Sequential mutants of a helical minibinder against the MPB70-like secreted protein of Roseovarius sp.

The starting design is a 79-residue minibinder with three helices joined by loops. How it sits on the target is unclear, because its predicted placement is not one to trust, so no contact can be assigned to it at the outset. The target is the secreted protein MPB70-like from Roseovarius sp.; the sequence used may be a single domain of it.

Target sequence: MFAPVNDAFAALPEGTVETLLMPENKAMLQKVLTAHVVAGDWSAADIIAAARASKDGFYHFNAVSGDALSAQVKGNSVYILDESGNAARVTVADVDQSNGVIHVINAVLVPK

Starting design: RLHLPTKFGGNTELERAAERLLDVFDETRGNTGSPEFLDAFNSILDASDRAADAGDDRSWRSFAYFMMNFDSAAARAAQ

Computed backbone of the complex, before any changes:
């Protein structure tokens, strides 16, 4: 799971959260929520290895929503890129290996 | 166990699904890739669909806030 910090939600454009709270936009909210969940146990090491083995430097995968995501290693950081071209940096990876696979990110993933 | 409010305007289906999500997150120790978590996650999404289709706007707004706070709480618990 890619878990955004509180500040990541605050950084969304003004009115975005209010729009997502409207029941007529339920499909968009559900899509945003499912874009952060990935099936299986993907460690930071797994992600880094896949990105480095790729010829373009990106590991391409799908969230539970089916939305396309990619991971890139840039410098000493892993970035998760959404379909909209936003990049979220993994600030804390593989936190507490006994707690499964949660990666803390600094931005909300927004699928198309 | 994450400490999040689960009272959603009296929508018992949503409230039960939210309680289950919190319980399963705790039981799996945050393993959000597990089949158990994915099932609980899909169940609350399904309940939210029914609330939105029924025009239960207050319960739906409570659900939306719950899920955004859940994501942030999971990030804090992982740190």
């Amino acid at each position: 799971m890619f878990a955004p910090v509180n500040d990541a939600f605050a950084a969304l454009p003004e009115g975005t959260v209010e729009t997502l709270l409207m029941p007529e936009n339920k499909a968009m909210l559900q899509k945003v929520l499912t874009a952060h969940v990935v099936a299986g146990d993907w460690s930071a090491a797994d992600i880094i290895a896949a990105a480095r083995a790729s010829k373009d430097g990106f590991y391409h995968f799908n969230a539970v929503s089916g939305d396309a995501l990619s991971a890139q290693v840039k410098g000493n950081s892993v970035y998760i890129l959404d379909e909209s071209g936003n990049a979220a940096r993994v600030t804390v990876a593989d936190v507490d290996q006994s707690n499964g696979v949660i990666h803390v990110i600094n931005a909300v993933l927004v699928p198309k | 166990r994450l400490h999040l409010p689960t009272k959603f305007g009296g929508n018992t289906e949503l409230e039960r699904a939210a309680e289950r999500l919190l319980d399963v997150f705790d039981e799996t120790r945050g393993n959000t890739g597990s089949p158990e978590f994915l099932d609980a996650f899909n169940s609350i999404l399904d309940a939210s669909d029914r609330a939105a289709d029924a025009g239960d706007d207050r319960s739906w707004r409570s659900f939306a806030y719950f899920m955004m706070n859940f994501d942030s709480a999971a990030a804090r618990a992982a740190q």

Every statement about binding rests on a predicted score for the interface, and the structures are likewise computed, not measured. Each mutant is built on the best design so far, called the baseline, and replaces it only if it is predicted to bind better.

1. The Phe37Gln/Asp57Phe mutant is predicted to bind less strongly than the baseline, which stays unchanged. Phe37 lies in helix 2 and Asp57 in helix 3. One mutation removes an aromatic side chain while the other adds one in place of an acid. Neither design has a reliable pose, so the contacts cannot explain the drop or divide it between the two.

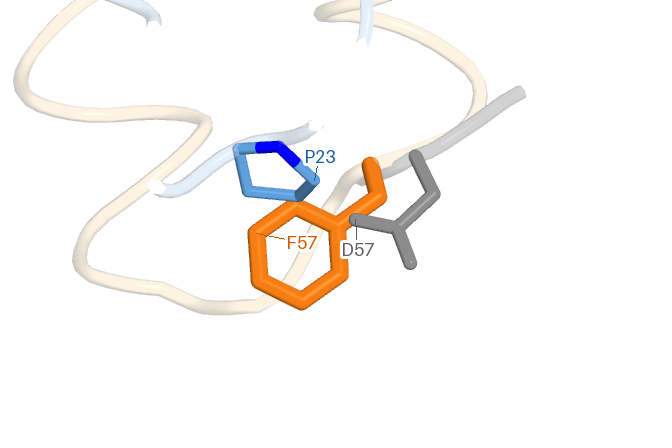
Asp57Phe in close-up near target Pro23, with the old side chain in gray, the new one in orange and the target residue in blue. The close-ups each come from a single predicted structure, whose polar contacts are dashed; the text goes by what most predictions agree on, which may be fewer bonds.

2. With Leu45Val/Asp49Ser, predicted binding comes out about equal to the baseline, which is kept. Both residues are in helix 2. Valine keeps position 45 nonpolar but smaller, whereas serine removes the negative charge at position 49. With no dependable pose before or after, it remains open whether both changes are neutral or whether they offset each other.

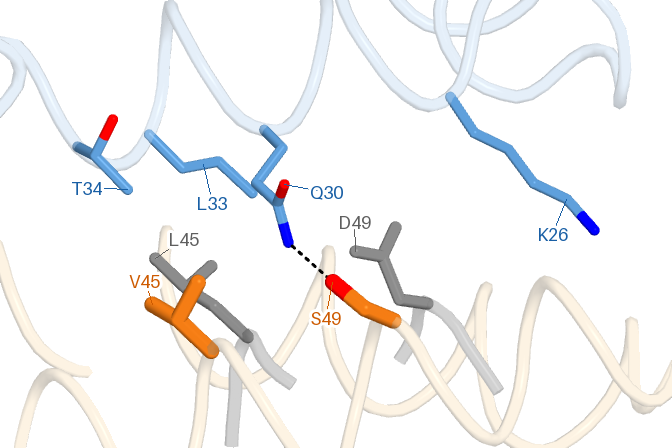
Leu45Val and Asp49Ser, shown with target Lys26, Gln30, Leu33 and Thr34.

3. Benchmarked against the baseline, the Gly33Arg mutant ranks lower for predicted binding and is not carried forward. Gly33 sits in a loop and has no side chain; arginine brings a long, charged one. The size of that addition may be the difficulty, although neither pose is firm enough to show what it meets.

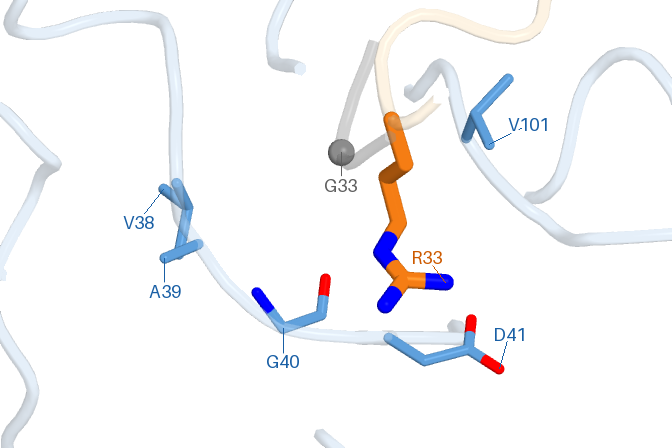
Gly33Arg, shown with target Val38, Ala39, Gly40, Asp41 and Val101.

4. The Trp60Leu mutant is predicted to bind less strongly than the baseline, so Trp60 stays. This helix 3 position changes from a broad aromatic side chain to a smaller, nonpolar one. Loss of aromatic surface is a plausible reason, but the contacts on either side of the change are too uncertain to confirm it.

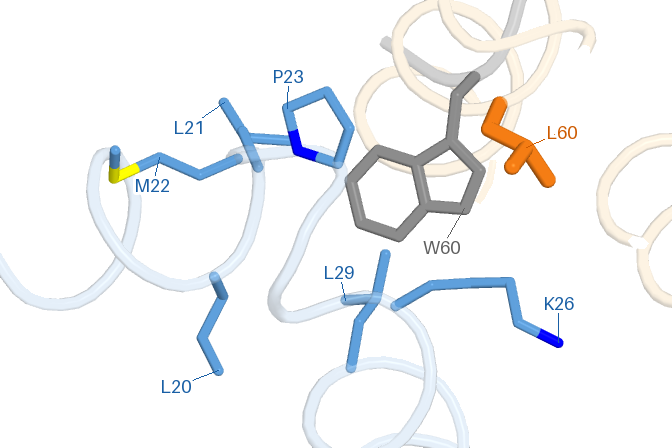
Trp60Leu, shown with target Leu20, Leu21, Met22, Pro23, Lys26 and Leu29.

5. With Ser59Ala, predicted binding comes out stronger than for the baseline, and the mutant becomes the new baseline. The mutation, in helix 3, trades a small polar side chain for a small nonpolar one. The pose can now be read, yet Ala59 holds no lasting contact with the target. The gain is therefore not explained by anything this residue touches.

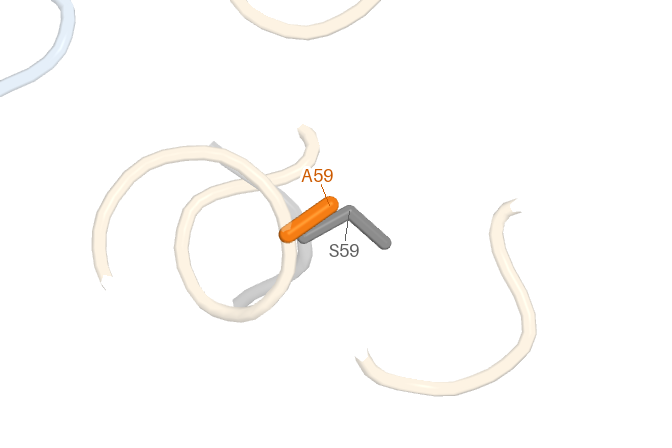
Ser59Ala, with no target residue close enough to be drawn.

6. Benchmarked against the baseline, the Ser48Arg mutant ranks far lower for predicted binding and is dropped. In the baseline, Ser48 in helix 2 hydrogen-bonds to target Gln30. The arginine mutant has no trustworthy pose, so the fate of that bond is unknown. A much larger, positively charged side chain probably suits this spot poorly.

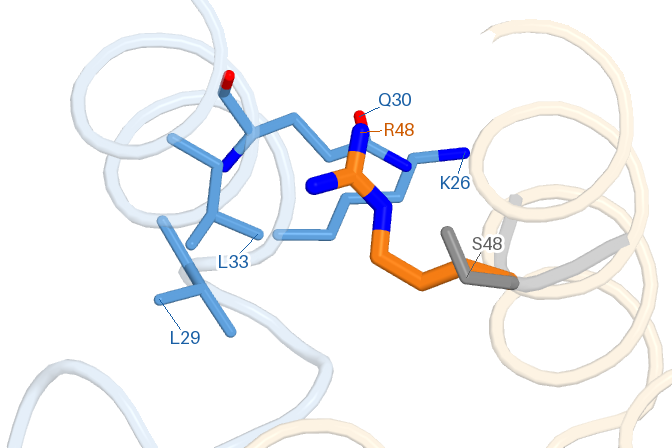
Ser48Arg, laid onto the earlier design's pose, with target Lys26, Leu29, Gln30 and Leu33.

7. The Leu38Val/Arg61Tyr mutant is predicted to bind less strongly than the baseline, which stands. Leu38, in helix 2, rests against target Ala39; Arg61, in helix 3, lies against target Leu21. Valine offers less nonpolar surface and tyrosine removes a positive charge. The mutant's placement is uncertain, and the pair does not reveal which change matters.

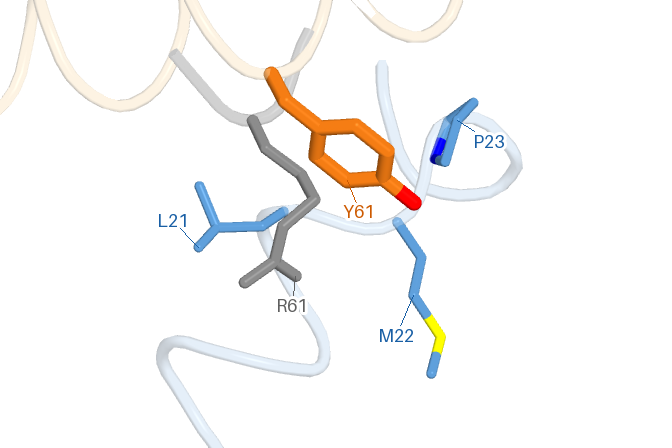
Arg61Tyr, shown with target Leu21, Met22 and Pro23.

8. With Ser72Arg, predicted binding comes out much weaker than for the baseline, which is retained. Ser72, in helix 3, hydrogen-bonds to target Asn6. Arginine is far bulkier and carries a charge, which may be more than this small contact site tolerates. No new contacts can be assigned, because the mutant's pose is not dependable.

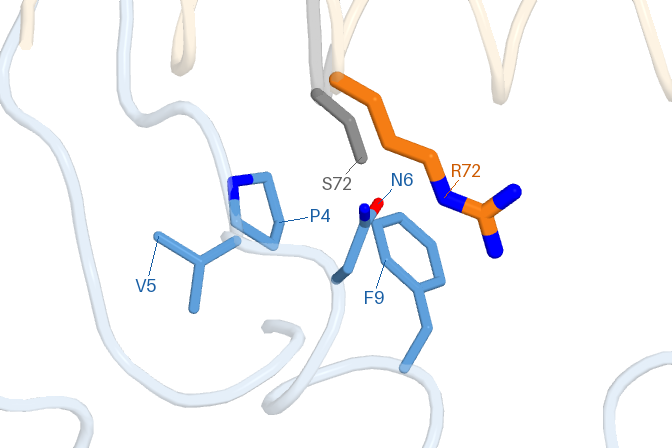
Ser72Arg, shown with target Pro4, Val5, Asn6 and Phe9.

9. Benchmarked against the baseline, the Gln79Trp mutant ranks lower for predicted binding and is set aside. Gln79 is the last residue of the chain, in a loop, and makes only a marginal contact with target Val95. So slight a contact explains little of the drop, and the tryptophan's own position is unresolved.

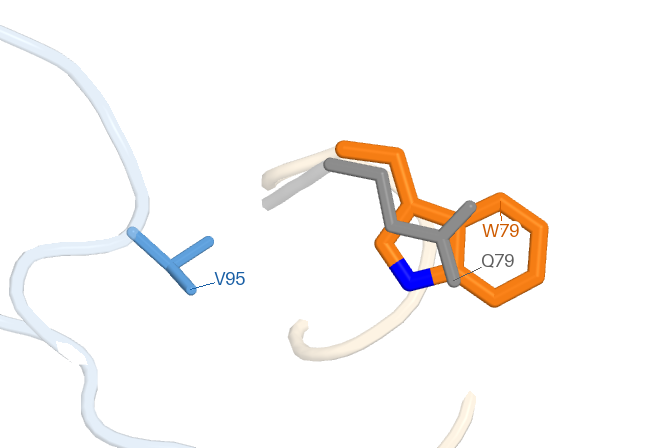
Gln79Trp, shown with target Val95.

10. The Gly33His mutant is predicted to bind much less strongly than the baseline, so glycine stays. The baseline's Gly33 shares a hydrogen bond, backbone to backbone, with target Gly40. Histidine, like the arginine tried here earlier, adds a sizeable side chain where there was none, and bulk beside this close backbone contact is a likely problem. The mutant itself gives no clear pose.

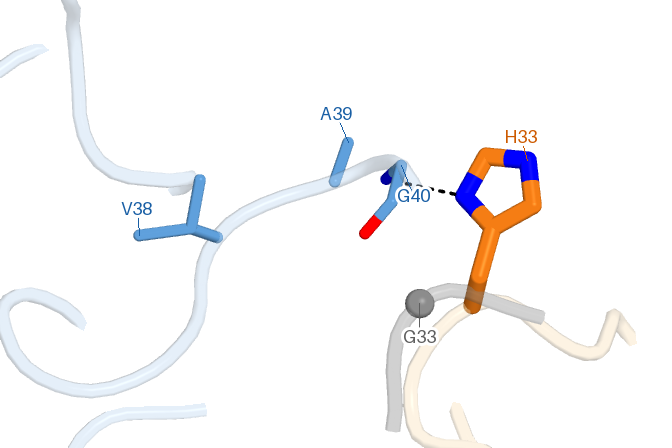
Gly33His, shown with target Val38, Ala39 and Gly40.

11. With Phe70Tyr, predicted binding comes out much weaker than for the baseline, which goes forward unchanged. Phe70, in helix 3, packs against target Met1. Tyrosine keeps the ring but adds a polar hydroxyl, perhaps unwelcome in a nonpolar contact. The mutant's contacts cannot be read with confidence.

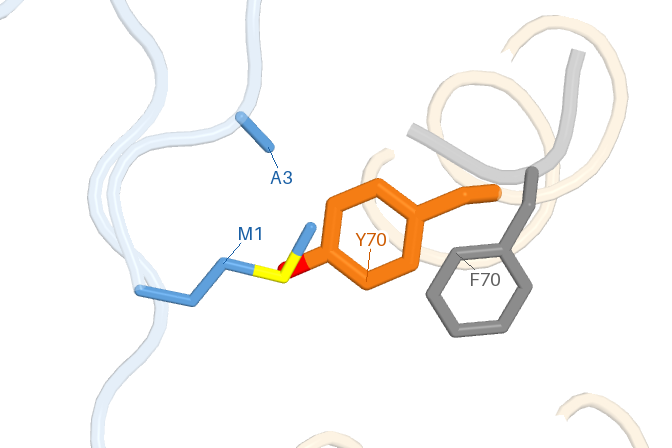
Phe70Tyr, laid onto the earlier design's pose, with target Met1 and Ala3.

12. Benchmarked against the baseline, the Asp49Glu/Ser72Asp mutant ranks lower for predicted binding and is not kept. Asp49 forms a salt bridge with target Lys26, while Ser72 hydrogen-bonds to target Asn6. Glutamate preserves the charge in a longer side chain; aspartate introduces a charge at position 72. Either could be responsible, and the pose is too uncertain to decide.

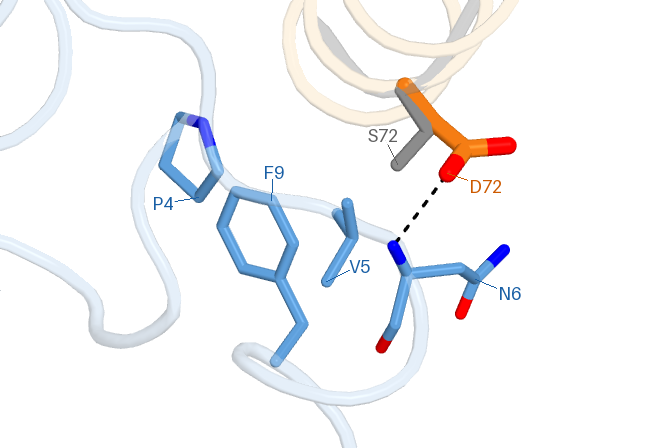
Ser72Asp, shown with target Pro4, Val5, Asn6 and Phe9.

13. The Leu45His/Asp49His mutant is predicted to bind much less strongly than the baseline, which holds. Leu45 lightly contacts target Gln30, Leu33 and Thr34, and Asp49 pairs with target Lys26. The mutations put a more polar ring at position 45 and remove the acid at 49. Both losses may contribute, but they are not separated, and no reliable pose emerges.

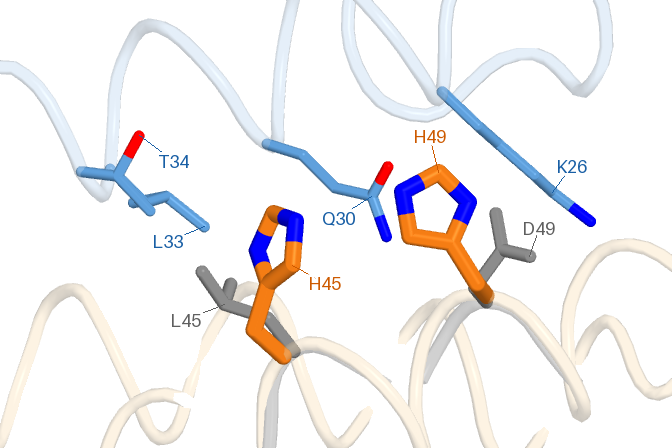
Leu45His and Asp49His, shown with target Lys26, Gln30, Leu33 and Thr34.

14. With Trp60Tyr/Ser72Thr, predicted binding comes out stronger than for the baseline, and the pair is carried forward. Trp60 packs on target Leu21, Met22, Pro23, Lys26, Leu29 and Gln30 and hydrogen-bonds to the backbone of Leu20 and Leu21. Tyr60 loses those bonds and the Gln30 contact but keeps the rest. Thr72 exchanges the hydrogen bond to Asn6 for packing on Asn6 and Phe9. Threonine's extra methyl group may help, though the pair's gain cannot be assigned to either mutation. Elsewhere, Ser48's bond to Gln30 and the packing of Ala52 on Lys26 and Asp71 on Phe9 disappear.

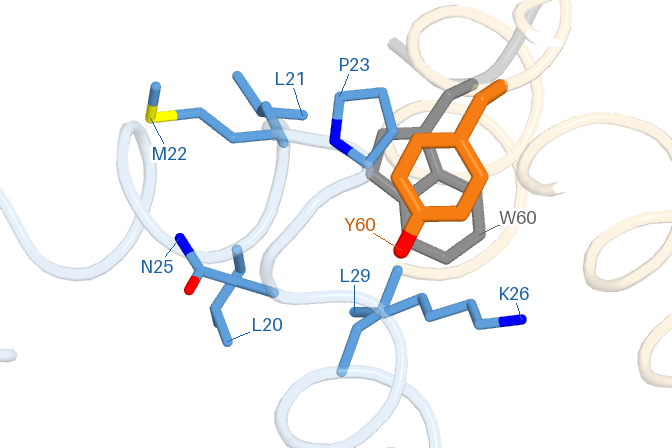
Trp60Tyr, shown with target Leu20, Leu21, Met22, Pro23, Asn25, Lys26 and Leu29.

15. Benchmarked against the baseline, the Phe41Tyr/Tyr60Ala mutant ranks far lower for predicted binding and is rejected. Phe41, in helix 2, packs on target Leu33, Thr34 and Val37; Tyr60 covers Leu21, Met22, Pro23, Lys26 and Leu29. Alanine is too small to cover as much surface, a likely cost, but the added hydroxyl at position 41 may also count. The mutant has no firm pose.

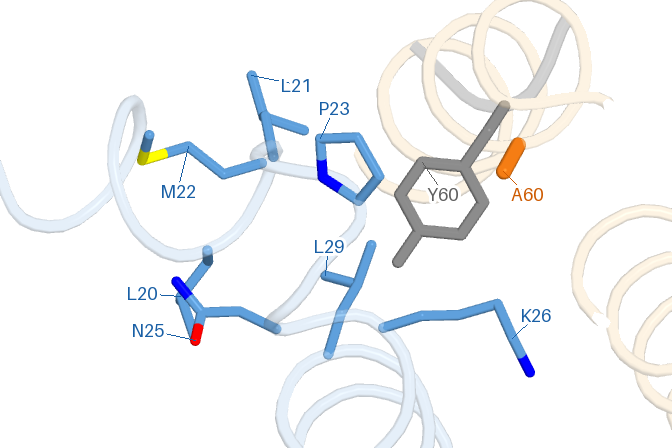
Tyr60Ala, shown with target Leu20, Leu21, Met22, Pro23, Asn25, Lys26 and Leu29.

16. The Asp71Met mutant is predicted to bind much more strongly than the baseline, and it takes over that role. Asp71, in helix 3, packs on target Met1 and Pro4. Met71 keeps Pro4, gives up Met1, and gains Phe9, Leu33 and His36. A long nonpolar side chain plausibly suits these mostly nonpolar neighbors better than a charged one. A contact between Ala78 and target Val95 is lost.

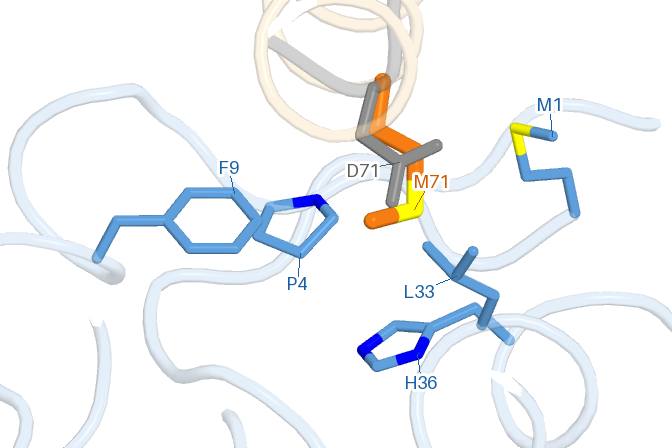
Asp71Met, shown with target Met1, Pro4, Phe9, Leu33 and His36.

17. With Tyr65Leu, predicted binding comes out about equal to the baseline, so Tyr65 is retained. Both side chains, in helix 3, pack on target Leu21. The shared nonpolar contact probably matters more here than the aromatic ring or its hydroxyl.

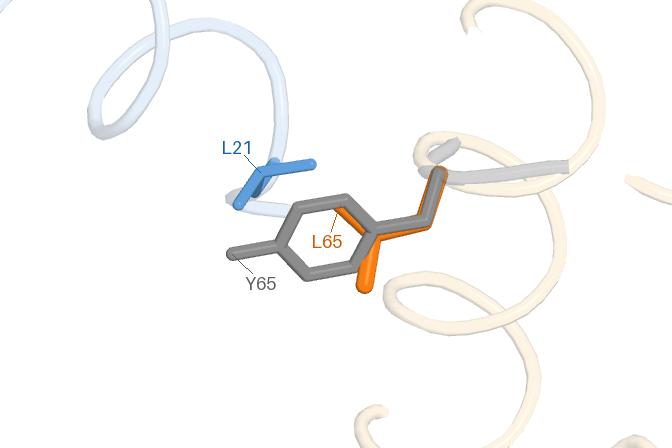
Tyr65Leu, shown with target Leu21.

The overall best design is the Asp71Met mutant, which also carries Ser59Ala, Trp60Tyr and Ser72Thr. It is predicted to bind far better than the starting design, with a confidently modelled interface.

Final design: RLHLPTKFGGNTELERAAERLLDVFDETRGNTGSPEFLDAFNSILDASDRAADAGDDRAYRSFAYFMMNFMTAAARAAQ

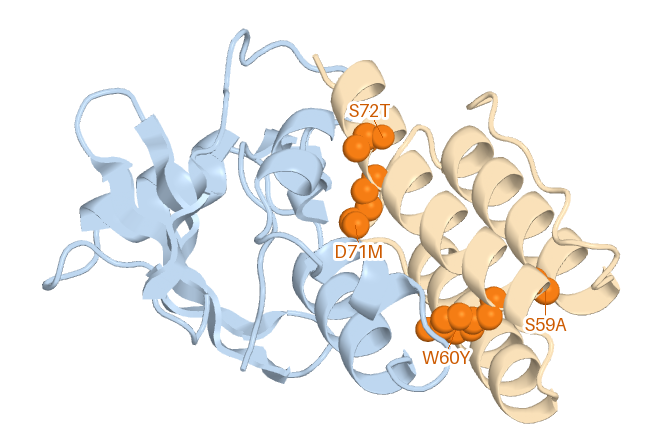
The whole final complex, with the target in pale blue, the binder in pale orange and the side chains that differ from the start as orange spheres.

What the predictions favor is a largely nonpolar helical face. Helix 3 carries much of it. Position 71 wants a long nonpolar side chain over target Pro4, Phe9, Leu33 and His36, the clearest single gain. Position 60 favors an aromatic residue against Leu21, Met22, Pro23, Lys26 and Leu29: leucine scores worse alone, and alanine does so alongside another mutation. Phe70 is best left without a hydroxyl beside Met1, and position 65 accepts tyrosine or leucine against Leu21. Position 72 favors a small, uncharged residue near Asn6 and Phe9; arginine is strongly disfavored, while the evidence against aspartate and for threonine comes from pairs.

In helix 2, Phe41 packs on Leu33, Thr34 and Val37, and Leu38 on Ala39, though both were altered only in pairs. Asp49 and Asp53 form salt bridges with Lys26. An acid at 49 makes chemical sense, but its serine double mutant scores about equally, so it is not shown to be essential. In the loop, Gly33 should stay glycine, since both larger replacements score worse beside Gly40. The predictions advise against arginine at positions 33, 48 and 72, and, less certainly, against trading a well-packed aromatic for a smaller residue.